The target is a thioredoxin-dependent peroxiredoxin, an enzyme that reduces peroxides with a reactive cysteine.

Target sequence: MSELKTGAKAPGFSALNEKGEKVKLSDLSGPKGTVLYFYPKDQTPGCTTEACDFRDNFSRIKKTGFNVVGVSKDSVKSHQKFIEKQELNFTLISDEDGKICEDYGVWQMKKFMGREFMGIVRTTFLIGADGKILKVYPKVSVKGHVDEILSDIKTLEKK

Starting binder, a helical miniprotein of 65 residues: QHLSREELEDQFDMLYVMFEQAKSQKEKREIIREMRRLLIEAKRKGFSKALIRQQEEIIRDFAAQ

The site runs from a target loop (Pro40 to Thr44) into the start of a helix (Pro45 to Thr49), with Arg122 nearby. Around it lie an exposed patch formed by Phe112, Met113, Arg115 and Phe117, a loop from Ser141 to Lys143, and a helix bearing Lys85 and Gln86. The binder lays its first helix across this surface, while its second reaches target Met113 and Arg115 and its third approaches target Gln43.

All structures and outcomes here come from computational prediction, and none has been measured. Each design is made from, and compared with, the best sequence so far, called the baseline.

## Design 1: positions 27 and 34

The pair p.Glu27Val/p.Glu34Ser is predicted to be tolerated. On the binder's second helix, Val27 still rests against target Arg115 but cannot form the glutamate's salt bridge, while Ser34 keeps the contact with target Met113. That bridge seems dispensable, perhaps because binder Glu30 also pairs with the arginine. With no gain, the starting sequence remains the baseline.

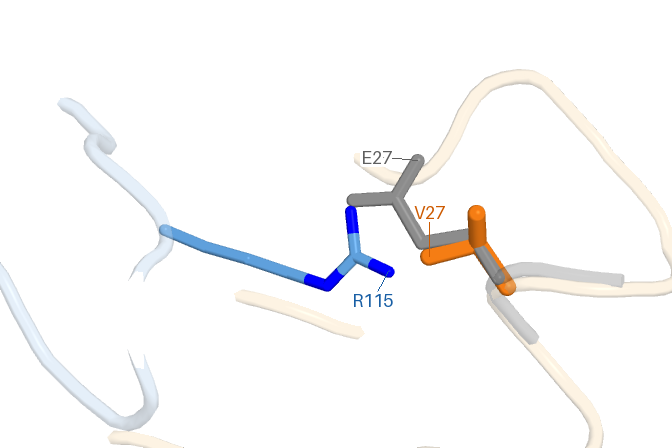
The p.Glu27Val mutation beside target Arg115, with the old side chain in gray, the new one in orange and the target in blue. Dashes in these pictures mark polar contacts in a single prediction; a bond that most other predictions lack is treated as absent in the text.

## Design 2: positions 14 and 20

Predicted binding is reduced by p.Met14Val/p.Glu20Gln, both in the first helix. Val14 still meets target Phe112 and Phe117, though with a shorter side chain. Gln20 stays against target Lys41 but lacks the charge for the original salt bridge. Either thinner hydrophobic packing or the lost ion pair could be responsible, and neither mutation is kept.

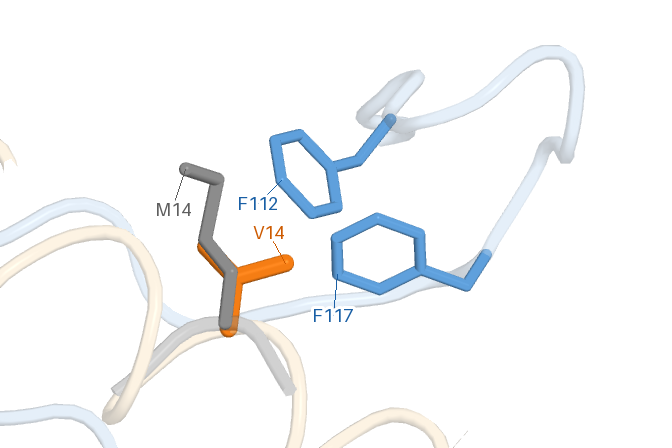
The p.Met14Val mutation with target Phe112 and Phe117.

## Design 3: positions 14 and 16

The combination p.Met14Gly/p.Tyr16Phe is predicted to destabilize the complex severely. Binder Met14 lay against target Phe112 and Phe117, whereas glycine only grazes the latter. Phe16 retains the tyrosine's contact with target Thr44, and binder Glu27 loses its packing against target Arg115. Glycine is the likelier culprit, since it removes a hydrophobic side chain and favors helices poorly, but it is not tested alone.

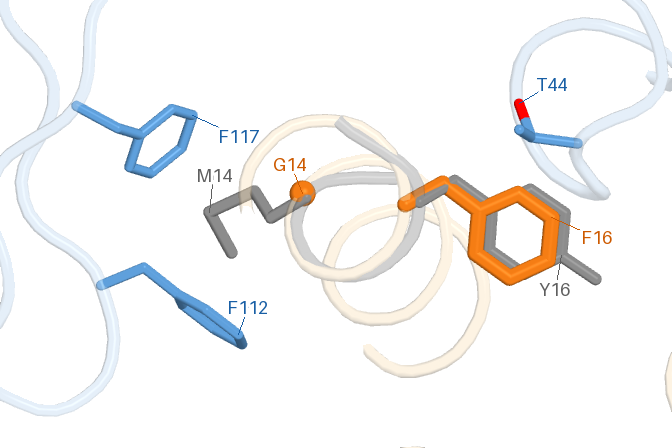
The p.Met14Gly/p.Tyr16Phe mutations with target Thr44, Phe112 and Phe117.

## Design 4: position 13

On its own, p.Asp13Leu is predicted to be highly damaging. From the first helix, binder Asp13 hydrogen-bonds to target Thr44 and the Gly46 backbone, and forms a salt bridge with target Arg122. A carboxylate suits this spot, where a helix start exposes backbone amides beside a positive charge. Leucine replaces all this with a nonpolar contact to target Pro40. Binder Glu9 also loses its bond to target Thr49, and a new salt bridge from binder Glu57 to target Lys85 evidently cannot compensate.

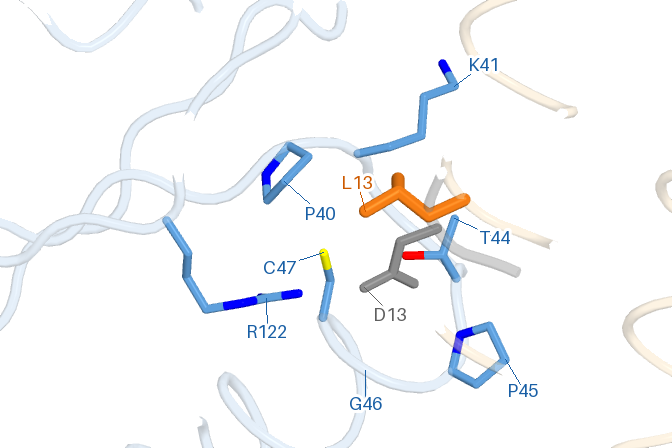
The p.Asp13Leu mutation among target Pro40, Thr44, Gly46 and Arg122.

## Design 5: positions 9 and 13

With p.Glu9Val/p.Asp13Gln, predicted binding is sharply reduced. Val9 keeps target Pro45 but gives up Gly46 and the hydrogen bond to Thr49. Gln13 touches target Pro40 and hydrogen-bonds to Arg122, yet the bonds to Thr44 and Gly46 are gone. Binder Glu6, Phe12 and Gln55 lose interactions too. Polarity alone may not replace aspartate's charge and short reach, although the valine could share the blame.

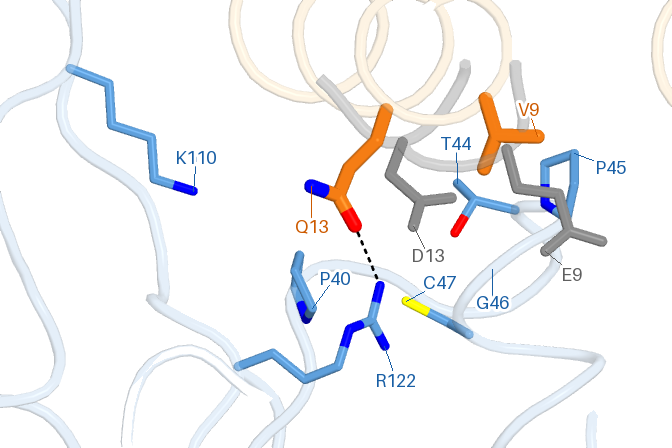
The p.Glu9Val/p.Asp13Gln mutations with target Pro40, Thr44, Pro45, Gly46 and Arg122.

## Design 6: valine at position 18

The mutation p.Met18Val is predicted to weaken binding. Methionine extends from the first helix across target Phe112, Arg115 and Phe117, while valine reaches only Phe117. The branched side chain is probably too short to cover the patch, and the cost stands even though binder Glu57 gains a salt bridge to target Lys85.

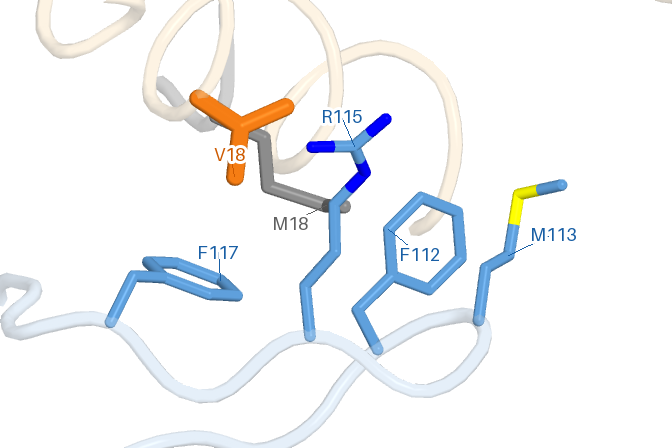
The p.Met18Val mutation with target Phe112, Met113, Arg115 and Phe117.

## Design 7: phenylalanine at position 18

Introducing p.Met18Phe is predicted to weaken binding greatly. The ring contacts target Arg115 and Phe117 but misses Phe112. It preserves more of methionine's partners than valine does and still fares worse, so contacts alone do not explain the size of the loss. Together, these designs suggest that the patch needs both reach and flexibility.

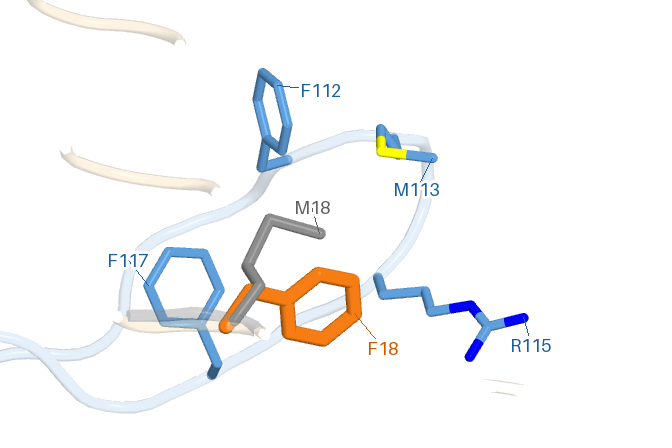
The p.Met18Phe mutation with target Phe112, Met113, Arg115 and Phe117.

## Design 8: positions 14 and 27

Predicted binding is essentially unchanged by p.Met14Ile/p.Glu27Trp. Ile14 maintains contact with target Phe112 and Phe117, suggesting that another sizeable aliphatic residue can serve here. Trp27 lies against target Met113 and Arg115, and the arginine loses its salt bridges to binder positions 27 and 30. Binder Asp13 adds a bond to the target Cys47 backbone. Gains and losses may cancel, and the baseline stays.

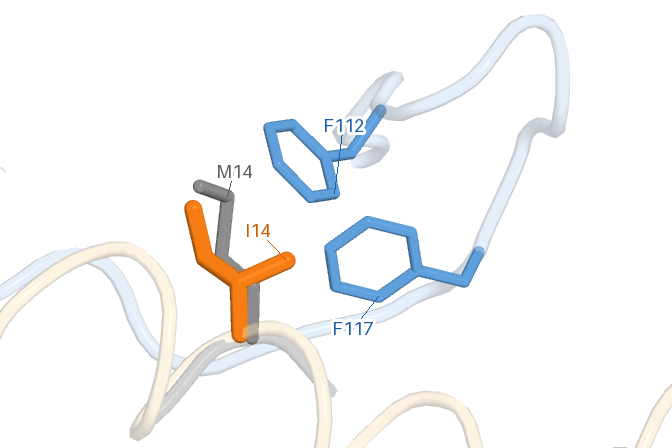
The p.Met14Ile mutation with target Phe112 and Phe117.

## Design 9: position 6

Near the start of the first helix, p.Glu6Ile is predicted to be tolerated. Glutamate hydrogen-bonds to target Ser141 and the Val142 backbone, whereas isoleucine merely brushes Ser141. Binder Glu9 loses its bond to target Thr49, while binder Asp13 and Tyr16 pick up target Pro40 and Lys41, respectively. The lost bonds may be worth little in competition with water. The mutation is not carried forward.

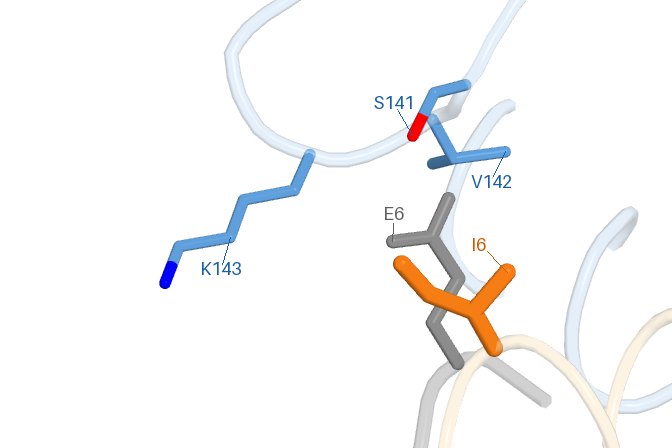
The p.Glu6Ile mutation beside target Ser141, Val142 and Lys143.

## Design 10: positions 11 and 54

The pair p.Gln11Trp/p.Gln54Trp is predicted to be damaging. Trp11 meets target Phe112 as glutamine did. On the third helix, Trp54 preserves the hydrogen bond to target Gln43 and the contact with Lys85, and adds packing against Gln43. Binder Asp13 also gains the target Cys47 backbone. These contacts offer no clear reason for the decline.

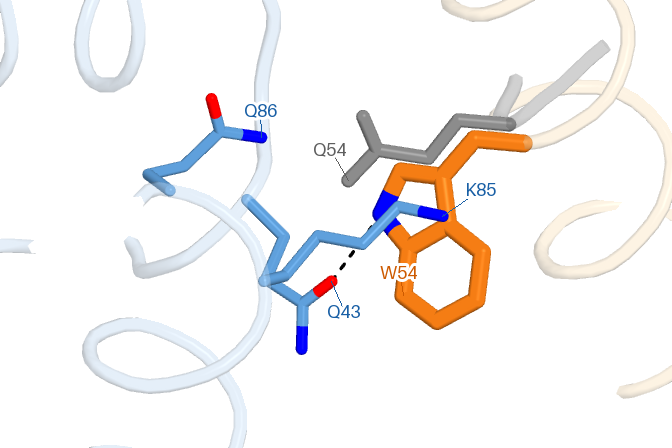
The p.Gln54Trp mutation with target Gln43, Lys85 and Gln86.

## Design 11: position 57

After p.Glu57Met, predicted binding is about the same. This third-helix glutamate only skims target Lys85 in the baseline, and methionine finds no lasting partner. The position appears peripheral, and the starting sequence is still the baseline.

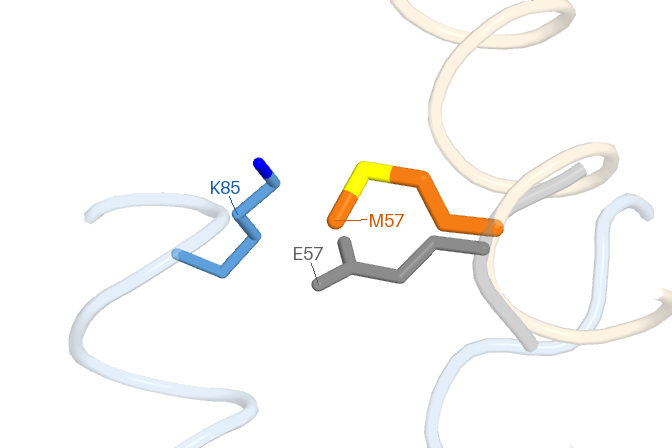
The p.Glu57Met mutation near target Lys85.

## Design 12: positions 16 and 54

The pair p.Tyr16Ser/p.Gln54Met is predicted to be advantageous and becomes the baseline. Where tyrosine leaned on target Thr44, Ser16 contacts target Lys41. Met54 trades the hydrogen bond to target Gln43 and the Lys85 contact for packing against Gln43 and Thr48.

Nearby, binder Val17 gains target Lys41 and binder Asp13 bonds to the target Cys47 backbone, while binder Gln55 releases the target Gln43 backbone. A smaller residue at 16 and a flexible nonpolar one at 54 may let the helices settle more snugly, but their contributions cannot be separated.

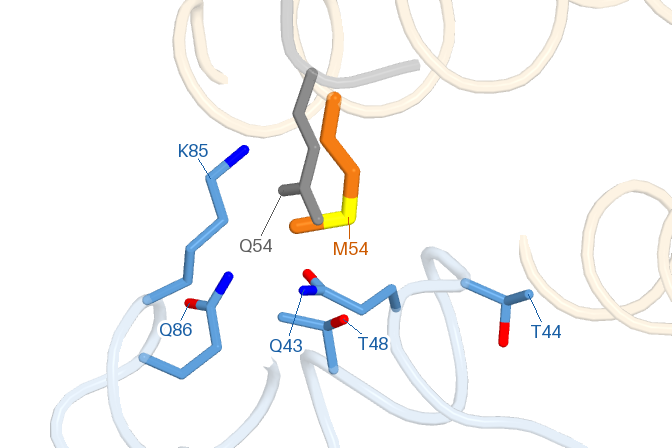
The p.Gln54Met mutation with target Gln43, Thr48 and Lys85.

## Design 13: positions 11 and 13

Against the new baseline, p.Gln11Trp/p.Asp13Val is predicted to destabilize the complex. Trp11 retains target Phe112. Val13 sits against target Pro40 and Thr44 without any of aspartate's polar bonds, and binder Glu6 disengages from target Ser141 and Val142. The third helix gains contacts with target Gln43 and Gln86, which may soften the loss. The missing carboxylate is a plausible cause, though Trp11 may contribute.

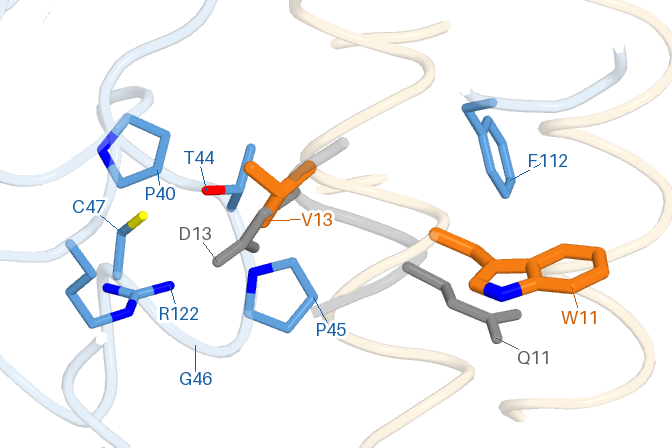
The p.Gln11Trp/p.Asp13Val mutations with target Pro40, Thr44, Phe112 and Arg122.

## Design 14: positions 18 and 54

Predicted binding is greatly reduced by p.Met18Phe/p.Met54Ser. Phe18 again keeps target Arg115 and Phe117 while losing Phe112. Ser54 abandons methionine's packing against target Gln43 and Thr48, making only glancing contact with Gln43 and Lys85. A new contact between binder Gln21 and target Phe117 brings no rescue. Phe18 was very costly alone, so the serine's share is uncertain.

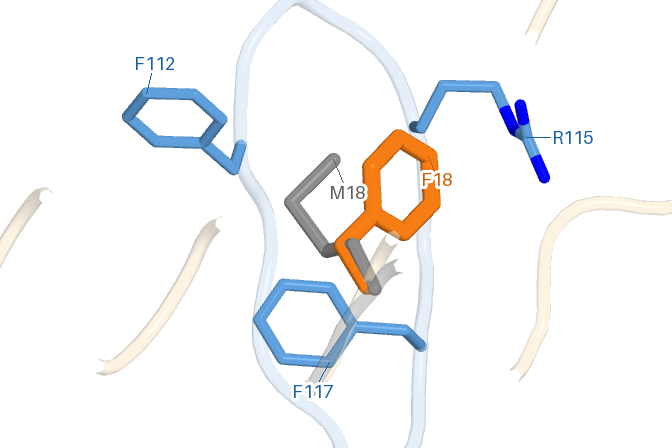
The p.Met18Phe mutation with target Phe112, Arg115 and Phe117.

## Design 15: position 13

In this background, p.Asp13Leu is predicted to be severely damaging. Leucine contacts target Pro40 and Thr44 but forfeits the Arg122 salt bridge and the hydrogen bonds to Thr44, Gly46 and Cys47. Binder Glu6 also lets go of target Ser141 and Val142. The same result from a single mutation in two backgrounds argues that nonpolar packing cannot replace this polar network.

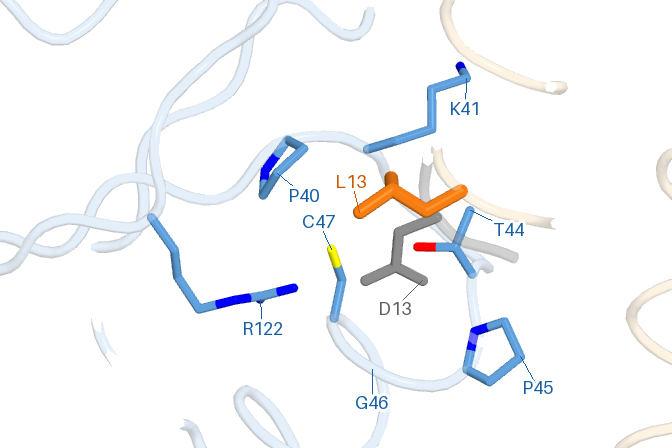
The p.Asp13Leu mutation among target Pro40, Thr44, Gly46, Cys47 and Arg122.

## Design 16: positions 6 and 58

Combining p.Glu6Ser/p.Ile58His is predicted to weaken binding. Ser6 loses the bonds to target Ser141 and Val142 and scarcely reaches Lys143. On the third helix, His58 turns a faint contact with target Gln43 into packing and a backbone hydrogen bond. Since isoleucine was tolerated at binder position 6 in the earlier baseline, the lost bonds may not be the whole explanation, and replacing Ile58 could carry its own cost.

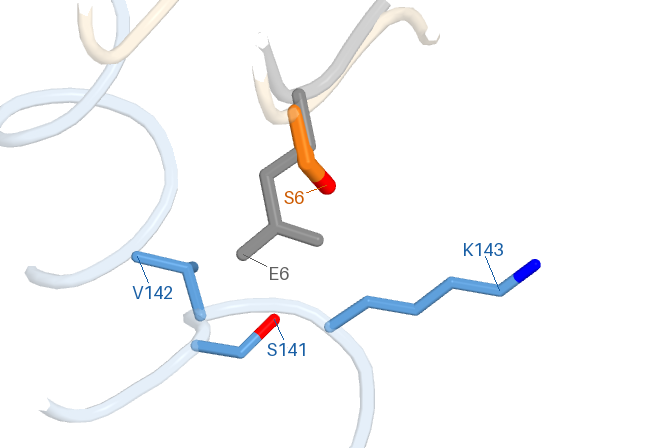
The p.Glu6Ser mutation beside target Ser141, Val142 and Lys143.

## Design 17: positions 11 and 16

The combination p.Gln11Tyr/p.Ser16Tyr is predicted to destabilize the complex strongly. Tyr11 stays on target Phe112, while the restored Tyr16 switches from target Lys41 back to Thr44. Binder Asp13 loses target Cys47, binder Val17 loses target Lys41, and binder Gln55 regains the target Gln43 backbone. This reverses the surrounding shifts of design 12 and supports a small residue at 16, although Tyr11 may also be unfavorable.

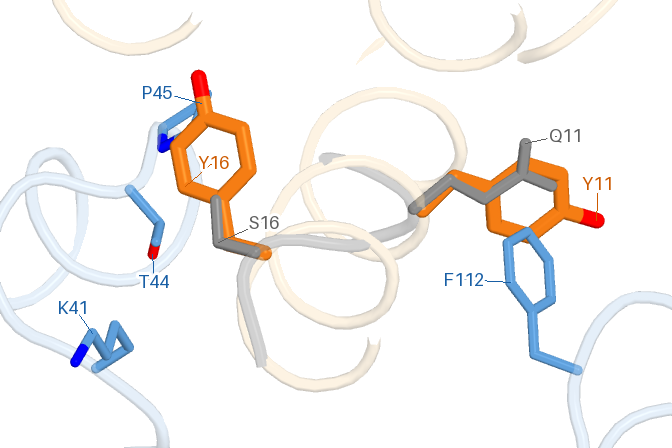
The p.Gln11Tyr/p.Ser16Tyr mutations with target Lys41, Thr44, Pro45 and Phe112.

## Design 18: position 5

Predicted binding is improved by p.Arg5Gln, which joins the baseline. Neither side chain makes a persistent contact with the target from this first-helix position. Its neighbor, binder Glu6, now lies against target Lys143 and hydrogen-bonds to its backbone. Removing a positive charge might ease the approach to that lysine, but the effect appears indirect and its cause is uncertain.

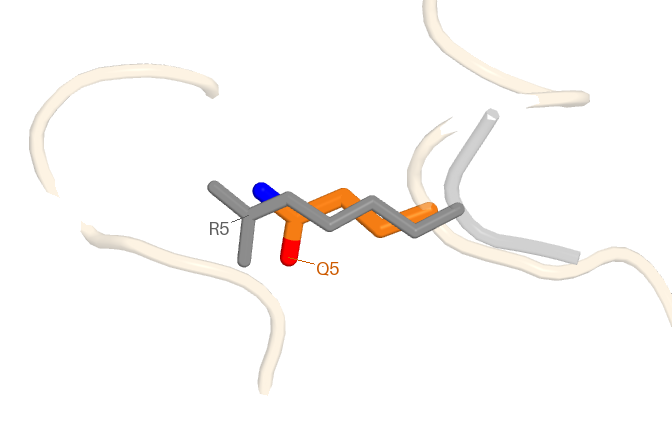
The p.Arg5Gln mutation, with no target residue close enough to be drawn.

## The resulting binder

The best design carries p.Arg5Gln/p.Tyr16Ser/p.Gln54Met. Its predicted binding is greatly improved over the start, and its interface is modelled with confidence.

Final sequence: QHLSQEELEDQFDMLSVMFEQAKSQKEKREIIREMRRLLIEAKRKGFSKALIRMQEEIIRDFAAQ

In this model, binder Asp10 joins Asp13 in pairing with target Arg122. Binder Leu51 rests on target Pro45, and binder Met54 lies across target Thr44, Pro45 and Thr48.

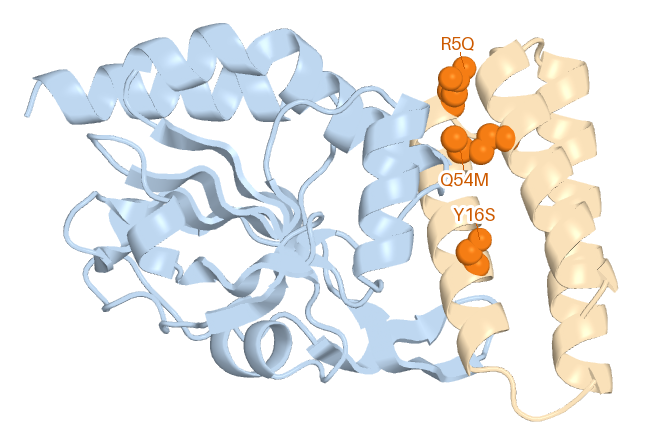
The whole final complex, with the target in pale blue, the binder in pale orange and the side chains that differ from the start as orange spheres.

## What this target wants

The predictions favor a polar anchor beside a pliable hydrophobic surface. The anchor is binder Asp13, whose carboxylate engages target Thr44, Arg122 and the backbone of Gly46 and Cys47. Every design replacing it loses ground. Over target Phe112 and Phe117, the preference is for methionine at binder position 18 and a sizeable aliphatic residue, methionine or isoleucine, at 14.

Around this core, the predictions favor a small serine at binder position 16 together with methionine at 54, and glutamine over arginine at 5. Binder Glu20 is reasonable to keep opposite target Lys41, though its role is never isolated. Binder positions 27, 34 and 57 accept the substitutions tried, and 6 accepts isoleucine.

The clearest things to avoid in the binder are a hydrophobic residue at 13 and valine or phenylalanine at 18. Small residues at 14 and aromatics at 11 also look unfavorable, but that evidence comes only from paired mutations.